Q: The target is a DUF6916 family protein from Agrobacterium, with this sequence: MTLDIATIRASLLQPYVGELFQMVHSPDLAIAVQLKRCSEFPEGKMQGTPRTPFSLEFEAEDETVPPFQWGDFSFFHPDVPAIGPVHVSRILNPTAPTRALFQVVFC

The starting minibinder is: HYSRSDKVLGLLFLNSAAYLVKSEKDAKEFAGRLYGFRKQNGLSEEQFRDFVKAQIYLIKKEPAFKNDKYLREFRKELKKILKQ

Modelled complex:
């Protein structure tokens, strides 16, 4: 089951902080990631948008991931409807600099 | 004139861009990804253009970004988006 990207809210993902997801671009590119942070930005709400904007930060479980900077991925967890495809960007990981950290932003 | 909401979201993207954009090619490719972000979030033309304008403003004004040559290239690509 896949959620409508326009209706996903931070409250859906907050209970799963700390849990493992599969971040999937294609059958040949799937990365195990841990949801590290789910953050809301009420001050970032654009006029006319239906939700409080939020970000998800996913940390790669493995220290080695394929060399990409951004892409479209779907996220899978057994207890959560599939999320995506969504735009994912790598960001700096200050607490674990050798592990890839990925950001998804919803507005 | 830019709202606080455009500034907050713009900063999230620019921090990512400052980390990731290390060439003129990167600047072009990263700017092109904004169309995917618009589609993902259902942004109207007006909302999208305001978001792009806010990023241009922030690159020019924010101390963390204004001296970064690759963000200057990213700004040029953002201006091309607005001219379409």
């Amino acid at each position: 089951m896949t959620l409508d990207i326009a209706t996903i809210r931070a409250s859906l993902l907050q209970p799963y902080v700390g849990e493992l997801f599969q971040m999937v671009h294609s059958p040949d590119l799937a990365i195990a990631v841990q949801l590290k942070r789910c953050s809301e930005f009420p001050e970032g709400k654009m006029q006319g948008t239906p939700r409080t904007p939020f970000s998800l930060e996913f940390e790669a479980e493995d220290e080695t991931v394929p060399p990409f900077q951004w892409g479209d991925f779907s996220f899978f967890h057994p207890d959560v409807p599939a999320i995506g495809p969504v735009h994912v960007s790598r960001i700096l990981n200050p607490t674990a600099p050798t592990r890839a950290l990925f950001q998804v932003v919803f507005c | 004139h830019y709202s606080r909401s455009d500034k907050v979201l713009g900063l999230l993207f620019l921090n990512s861009a400052a980390y990731l954009v290390k060439s003129e090619k990167d600047a072009k490719e990263f700017a092109g990804r904004l169309y995917g972000f618009r589609k993902q979030n259902g942004l109207s033309e007006e909302q999208f253009r305001d978001f792009v304008k806010a990023q241009i403003y922030l690159i020019k004004k924010e101390p963390a970004f204004k001296n970064d040559k690759y963000l200057r290239e990213f700004r040029k690509e953002l201006k091309k988006i607005l001219k379409q």

All structures and outcomes here come from computer models, without experimental testing.

What does L9Y do?

A: Leu9, in the binder's first helix, rests against the target's Met46 and Cys107. The mutant is predicted to bind worse. The model cannot place it reliably, and the larger tyrosine may crowd this spot.

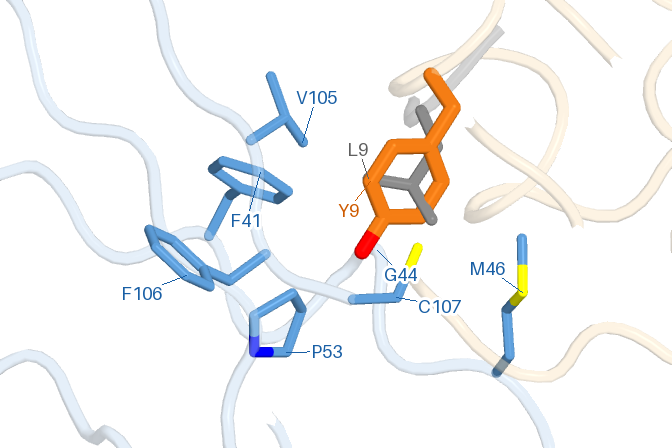
L9Y near the target's Met46 and Cys107, with the old side chain gray, the new one orange and target residues blue. Throughout, dashed lines are the polar contacts of just the one model drawn; the text goes by what most predictions agree on, which may be fewer bonds.

Q: What about R4L with R33E?

A: Arg4 forms a salt bridge with the target's Glu43. Arg33, in the second helix, forms one with Asp72 and contacts Trp70, Gly71 and His87. The predicted outcome is about even, so neither substitution is kept. Both bridges disappear, but Leu4 still touches Glu43 and Glu33 hydrogen-bonds to Trp70 and His87, perhaps compensating.

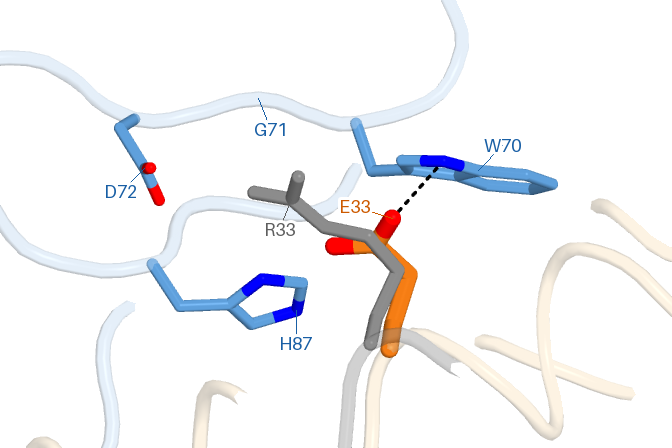
R33E with the target's Trp70, Gly71, Asp72 and His87.

Q: And Q40H?

A: Gln40, in the second helix, lies against the target's Val86 and hydrogen-bonds to the backbone of His87 and Val105. Predicted binding is essentially unchanged. Histidine preserves those bonds, which probably makes it an adequate substitute.

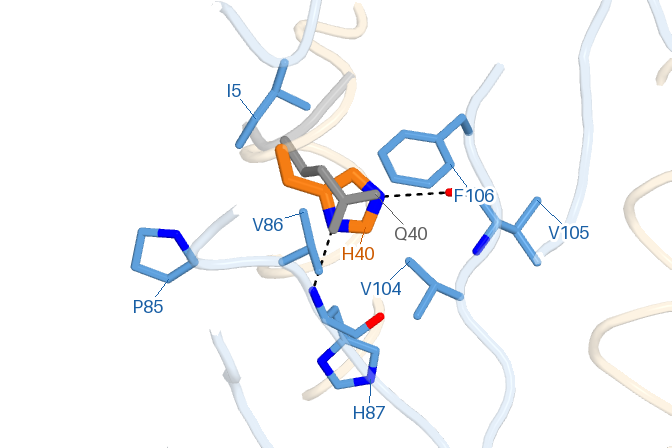
Q40H beside the target's Val86, His87 and Val105.

Q: How does D6E fare?

A: Asp6, in the first helix, only grazes the target's Met46. The mutant scores level with the starting design. Glutamate finds no lasting partner, suggesting that the extra length offers little.

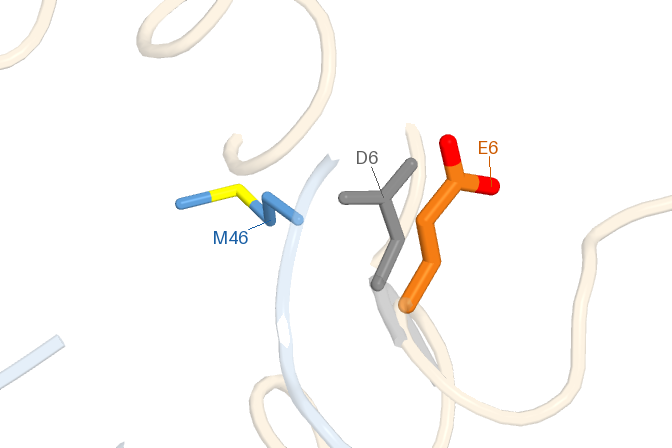
D6E near the target's Met46.

Q: What happens with R4L and F37D?

A: Arg4 pairs with the target's Glu43, while Phe37, in the second helix, covers Val105 and Cys107. This mutant underperforms badly in silico, and its position on the target is uncertain. R4L was tolerated in another pairing, so a charge on this nonpolar patch is the likelier cause.

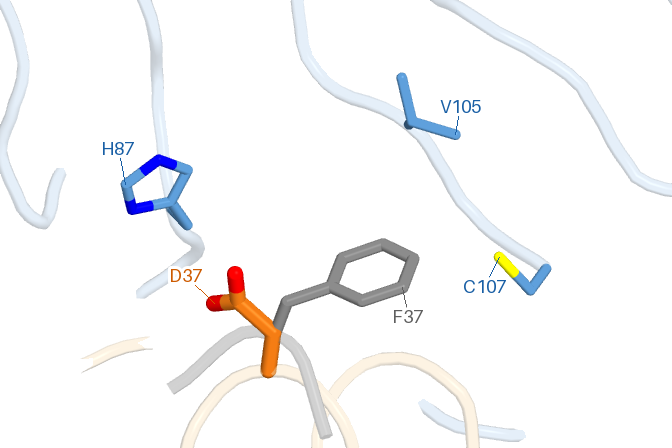
F37D with the target's His87, Val105 and Cys107.

Q: And D26G with E29S?

A: Both sit in the second helix, where Asp26 brushes the target's Trp70 and Glu29 leans on it. The pair is predicted to diminish binding. No dependable arrangement emerges; shorter side chains might uncover the tryptophan, or glycine might loosen the helix.

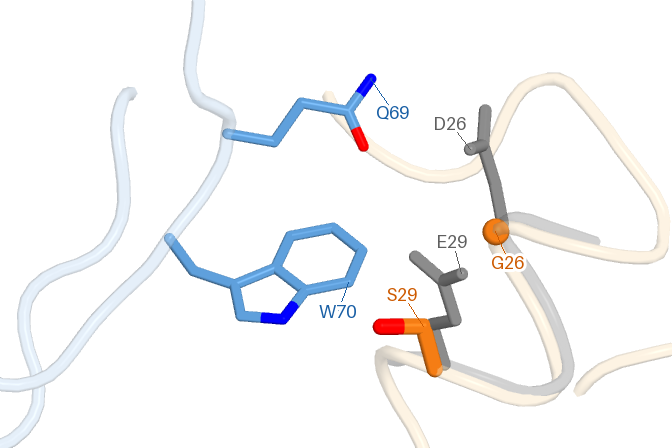
D26G and E29S near the target's Gln69 and Trp70.

Q: What about F37Q alone?

A: It replaces the ring lying on the target's Val105 and Cys107. The mutant comes out behind in the prediction, with no trustworthy binding geometry. Even an uncharged polar side chain seems a poor match for that patch.

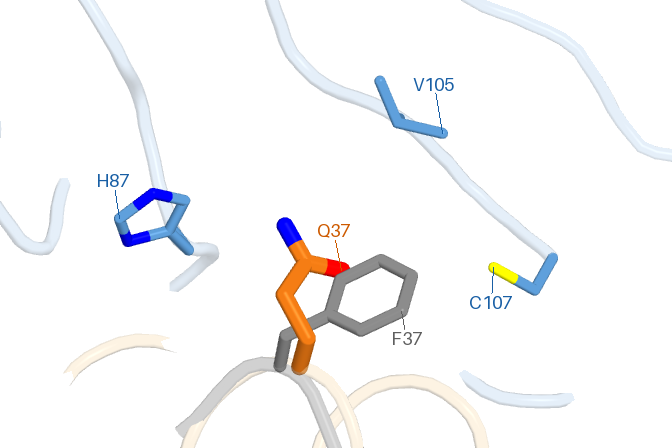
F37Q with the target's His87, Val105 and Cys107.

Q: What does L20G do?

A: Leu20, in the first helix, contacts the target's Gln69, Trp70 and Arg90. The substitution is predicted to boost binding greatly, making this the best design so far. Gly20's backbone hydrogen-bonds to Gln69, and further bonds link the binder's Leu12 backbone and Ser16 to Gln103, and its Tyr19 to Arg90. Leucine's bulk may have kept the helix from settling.

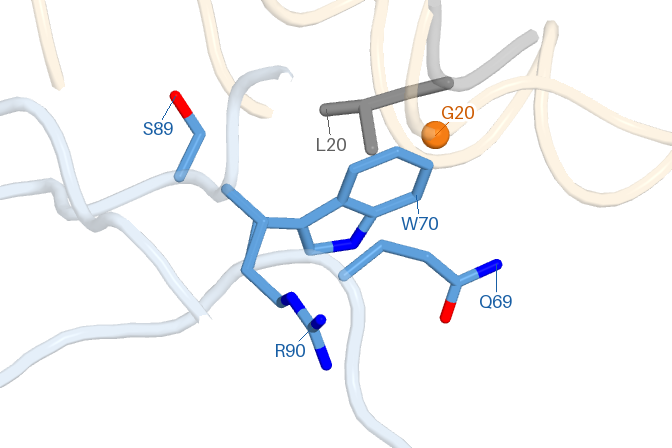
L20G among the target's Gln69, Trp70, Ser89 and Arg90.

Q: With Gly20 carried forward, what about F30S and N41D?

A: In the second helix, Phe30 touches the target's Trp70, while Asn41 hydrogen-bonds to Arg51 and the backbone of Cys107. The mutant scores far below the best design so far and cannot be positioned with confidence. Losing the ring, adding a charge beside the target's backbone, or both could be responsible.

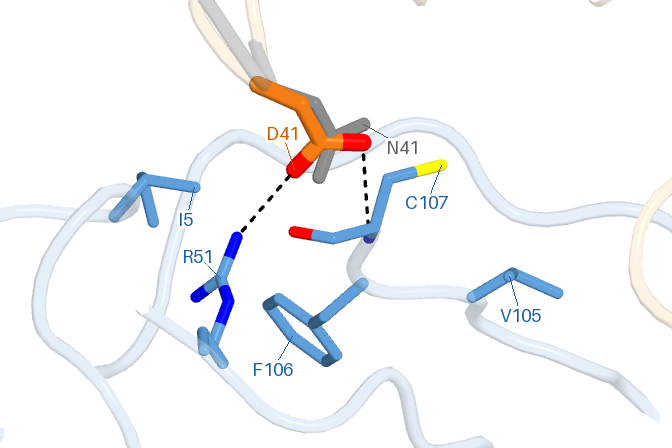
N41D near the target's Arg51 and Cys107.

Q: And L12D with E29D?

A: Leu12, in the first helix, lies on the target's Phe41 and Val105, its backbone bonded to Gln103; Glu29 rests on Trp70. Binding is predicted to be much worse. Asp29 keeps its contact, but Asp12 scarcely reaches Phe41 or Gln103, pointing to lost hydrophobic packing as the likelier problem.

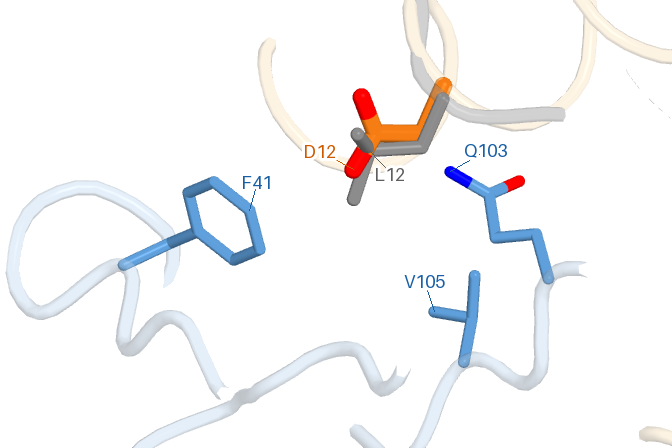
L12D with the target's Phe41, Gln103 and Val105.

Q: How does S5G compare?

A: Ser5, early in the first helix, sits against the target's Gly44 and Lys45. The prediction hardly moves. Glycine only skims these residues, so the serine's contacts appear dispensable.

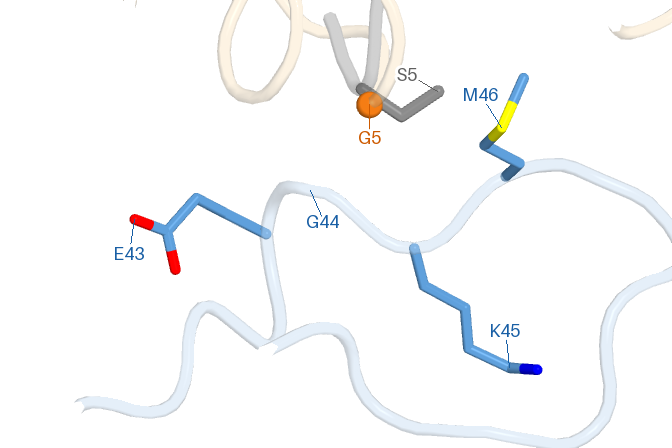
S5G beside the target's Glu43, Gly44, Lys45 and Met46.

Q: What about Q47R?

A: The binder's Gln47, in the third helix, touches the target's Met46 and hydrogen-bonds to the backbone of the target's own Gln47. The mutant underperforms in silico. Arginine retains the Met46 contact but loses the bond, which may explain the drop.

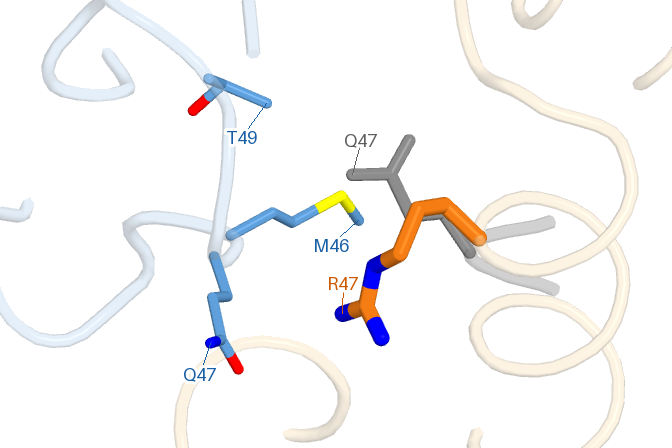
Q47R with the target's Met46, Gln47 and Thr49.

Q: And N15R with S16G?

A: In the first helix, Asn15 grazes the target's Ile91, and Ser16 hydrogen-bonds to Ser89 and Gln103. The pair comes out ahead in the prediction and becomes the best design so far. Arg15 forms a salt bridge with Glu57, lies along Ile91 and bonds to Gln103. Gly16 makes little contact, while the binder's Phe30 now reaches His87 and Ser89. Arginine's reach and charge plausibly help, though neither substitution is assessed alone.

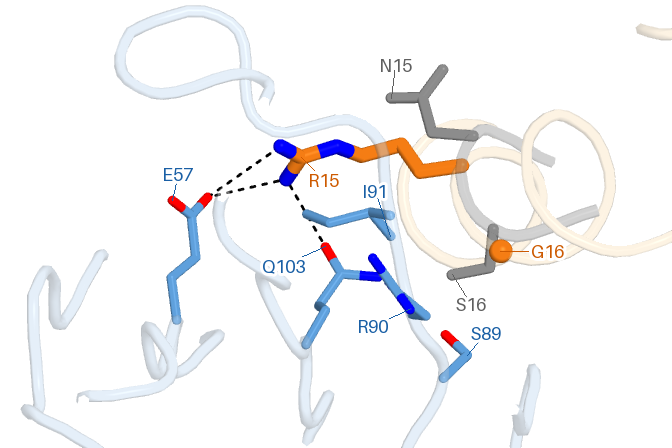
N15R and S16G near the target's Glu57, Ser89, Ile91 and Gln103.

Q: Building on that, what do R4K and R33Q do?

A: Arg4 now hardly meets the target's Glu43, whereas Arg33 bridges to Asp72, bonds to His87 and the Gly71 backbone, and rests on Trp70. The mutant is predicted to bind worse. Lys4 touches Glu43; Gln33 keeps Trp70 and His87 but loses Gly71 and Asp72. That loss may matter here, although glutamate was tolerated at position 33 in an earlier pairing.

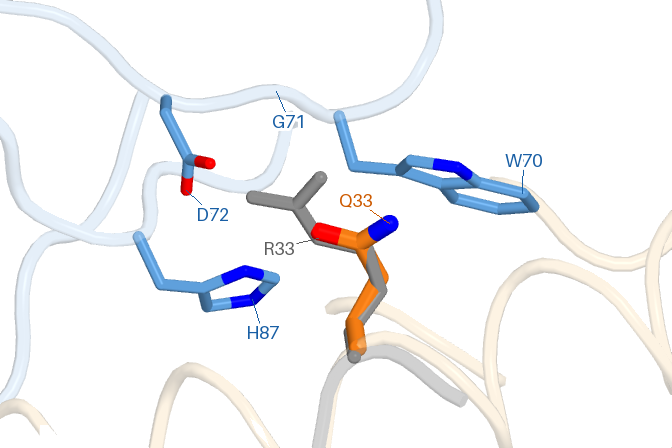
R33Q with the target's Trp70, Gly71, Asp72 and His87.

Q: What about N41Y with F51I?

A: Asn41 bonds to the target's Arg51 and Cys107 backbone, and the third helix's Phe51 touches Met46. This mutant scores below the best design so far. Ile51 still meets Met46. Tyr41 lies against Phe106 and Cys107 and bonds to the Val105 backbone, perhaps a poor trade for asparagine's bonds.

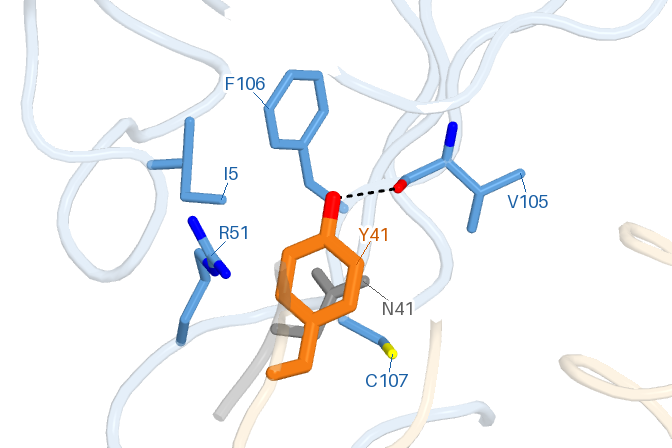
N41Y near the target's Arg51, Val105, Phe106 and Cys107.

Q: And F30Y with F37M?

A: Phe30 contacts the target's Trp70, His87 and Ser89, and Phe37 covers Val105 and Cys107. Together the substitutions are predicted to diminish binding. Tyr30 keeps Trp70 and bonds to Ser89 but leaves His87, while Met37 shifts to His87. Uncovering Val105 and Cys107 is a plausible cost.

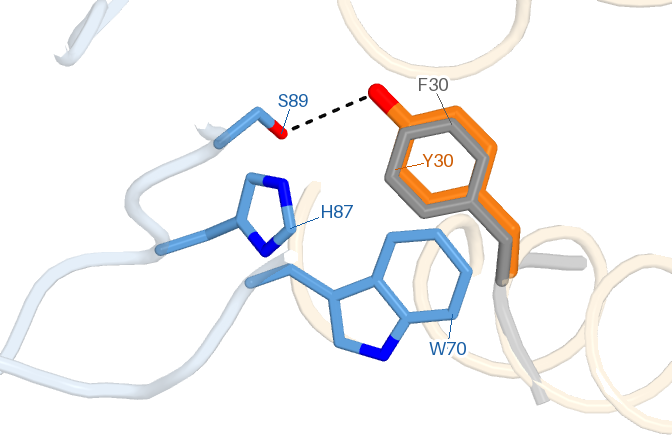
F30Y with the target's Trp70, His87 and Ser89.

Q: How do R4L and N41L fare?

A: Arg4 is only lightly in touch with the target's Glu43, and Asn41 bonds to Arg51 and the Cys107 backbone. The mutant falls far behind in the prediction. The leucines touch Glu43 and Cys107 respectively, but Leu41's side chain cannot hydrogen-bond, probably the greater loss. The binder's Phe37 also slips off Val105.

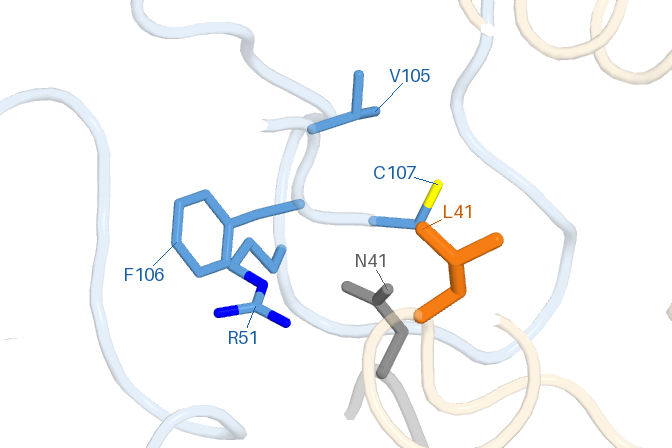
N41L near the target's Arg51, Val105 and Cys107.

Q: What about D6A with G20V?

A: Asp6 has no stable partner, and Gly20's backbone bonds to the target's Gln69. The mutant outperforms the best design so far in silico and replaces it. Ala6 just brushes Met46, while Val20 nestles against Gln69, Trp70 and Arg90. Valine may restore packing without leucine's length, although the alanine could also contribute.

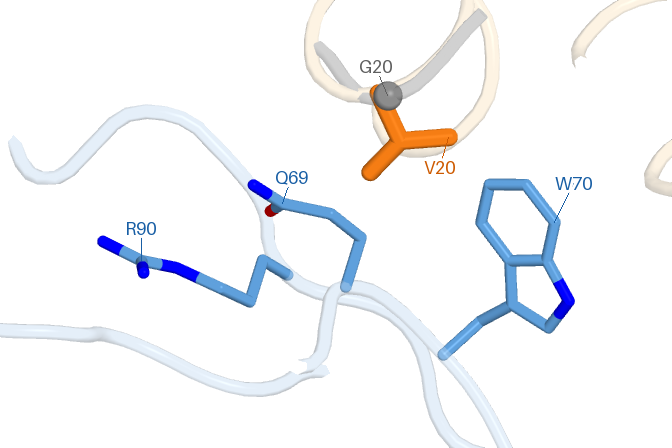
G20V among the target's Gln69, Trp70 and Arg90.

Q: From there, what do F30A and N41Q do?

A: Phe30 spans the target's Trp70, His87 and Ser89; Asn41 bonds to Arg51 and the Cys107 backbone and touches Phe106. The mutant is predicted to bind worse. Gln41 preserves those interactions, but Ala30 retains only Trp70, so the missing ring seems the likelier cause.

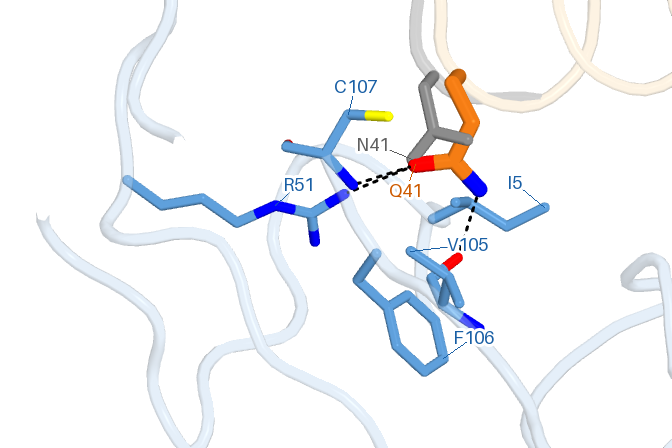
N41Q near the target's Arg51, Val105, Phe106 and Cys107.

Q: Which design is best overall?

A: The one carrying D6A, N15R, S16G and L20V. It is predicted to bind far better than the start, with a confidently modelled interface. Its sequence is: HYSRSAKVLGLLFLRGAAYVVKSEKDAKEFAGRLYGFRKQNGLSEEQFRDFVKAQIYLIKKEPAFKNDKYLREFRKELKKILKQ

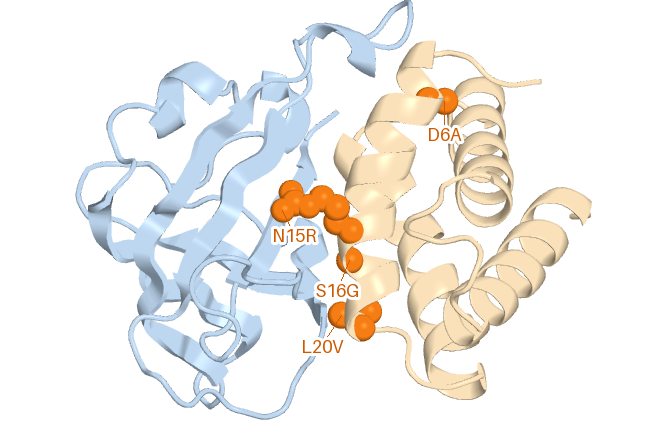
The final complex, with the target pale blue, the binder pale orange and side chains that differ from the start as orange spheres.

Q: What does this target want from a binder?

A: The predictions favor hydrophobic side chains at the heart of the interface: Leu9 against the target's Met46 and Cys107, Leu12 on Phe41 and Val105, Phe37 over Val105 and Cys107, and Phe30 beside Trp70, His87 and Ser89. Position 20 does better with something smaller than leucine, and valine features in the best design.

Around these, they favor polar partners: Arg15, accompanied by Gly16, reaching the target's Glu57 and Gln103; glutamine or histidine at 40 bonding to the backbone of His87 and Val105; Asn41 engaging Arg51 and Cys107; and the binder's Gln47 bonding to the target's backbone. Arg33 is worth keeping near Asp72, though the evidence is mixed, while positions 4 to 6 appear more forgiving.

The predictions argue against tyrosine at 9, polar residues at 37 and arginine at 47. With less certainty, because these substitutions came in pairs, they also discourage aspartate at 12, small residues at 30, trimming both 26 and 29, and giving up the hydrogen bonds at 41.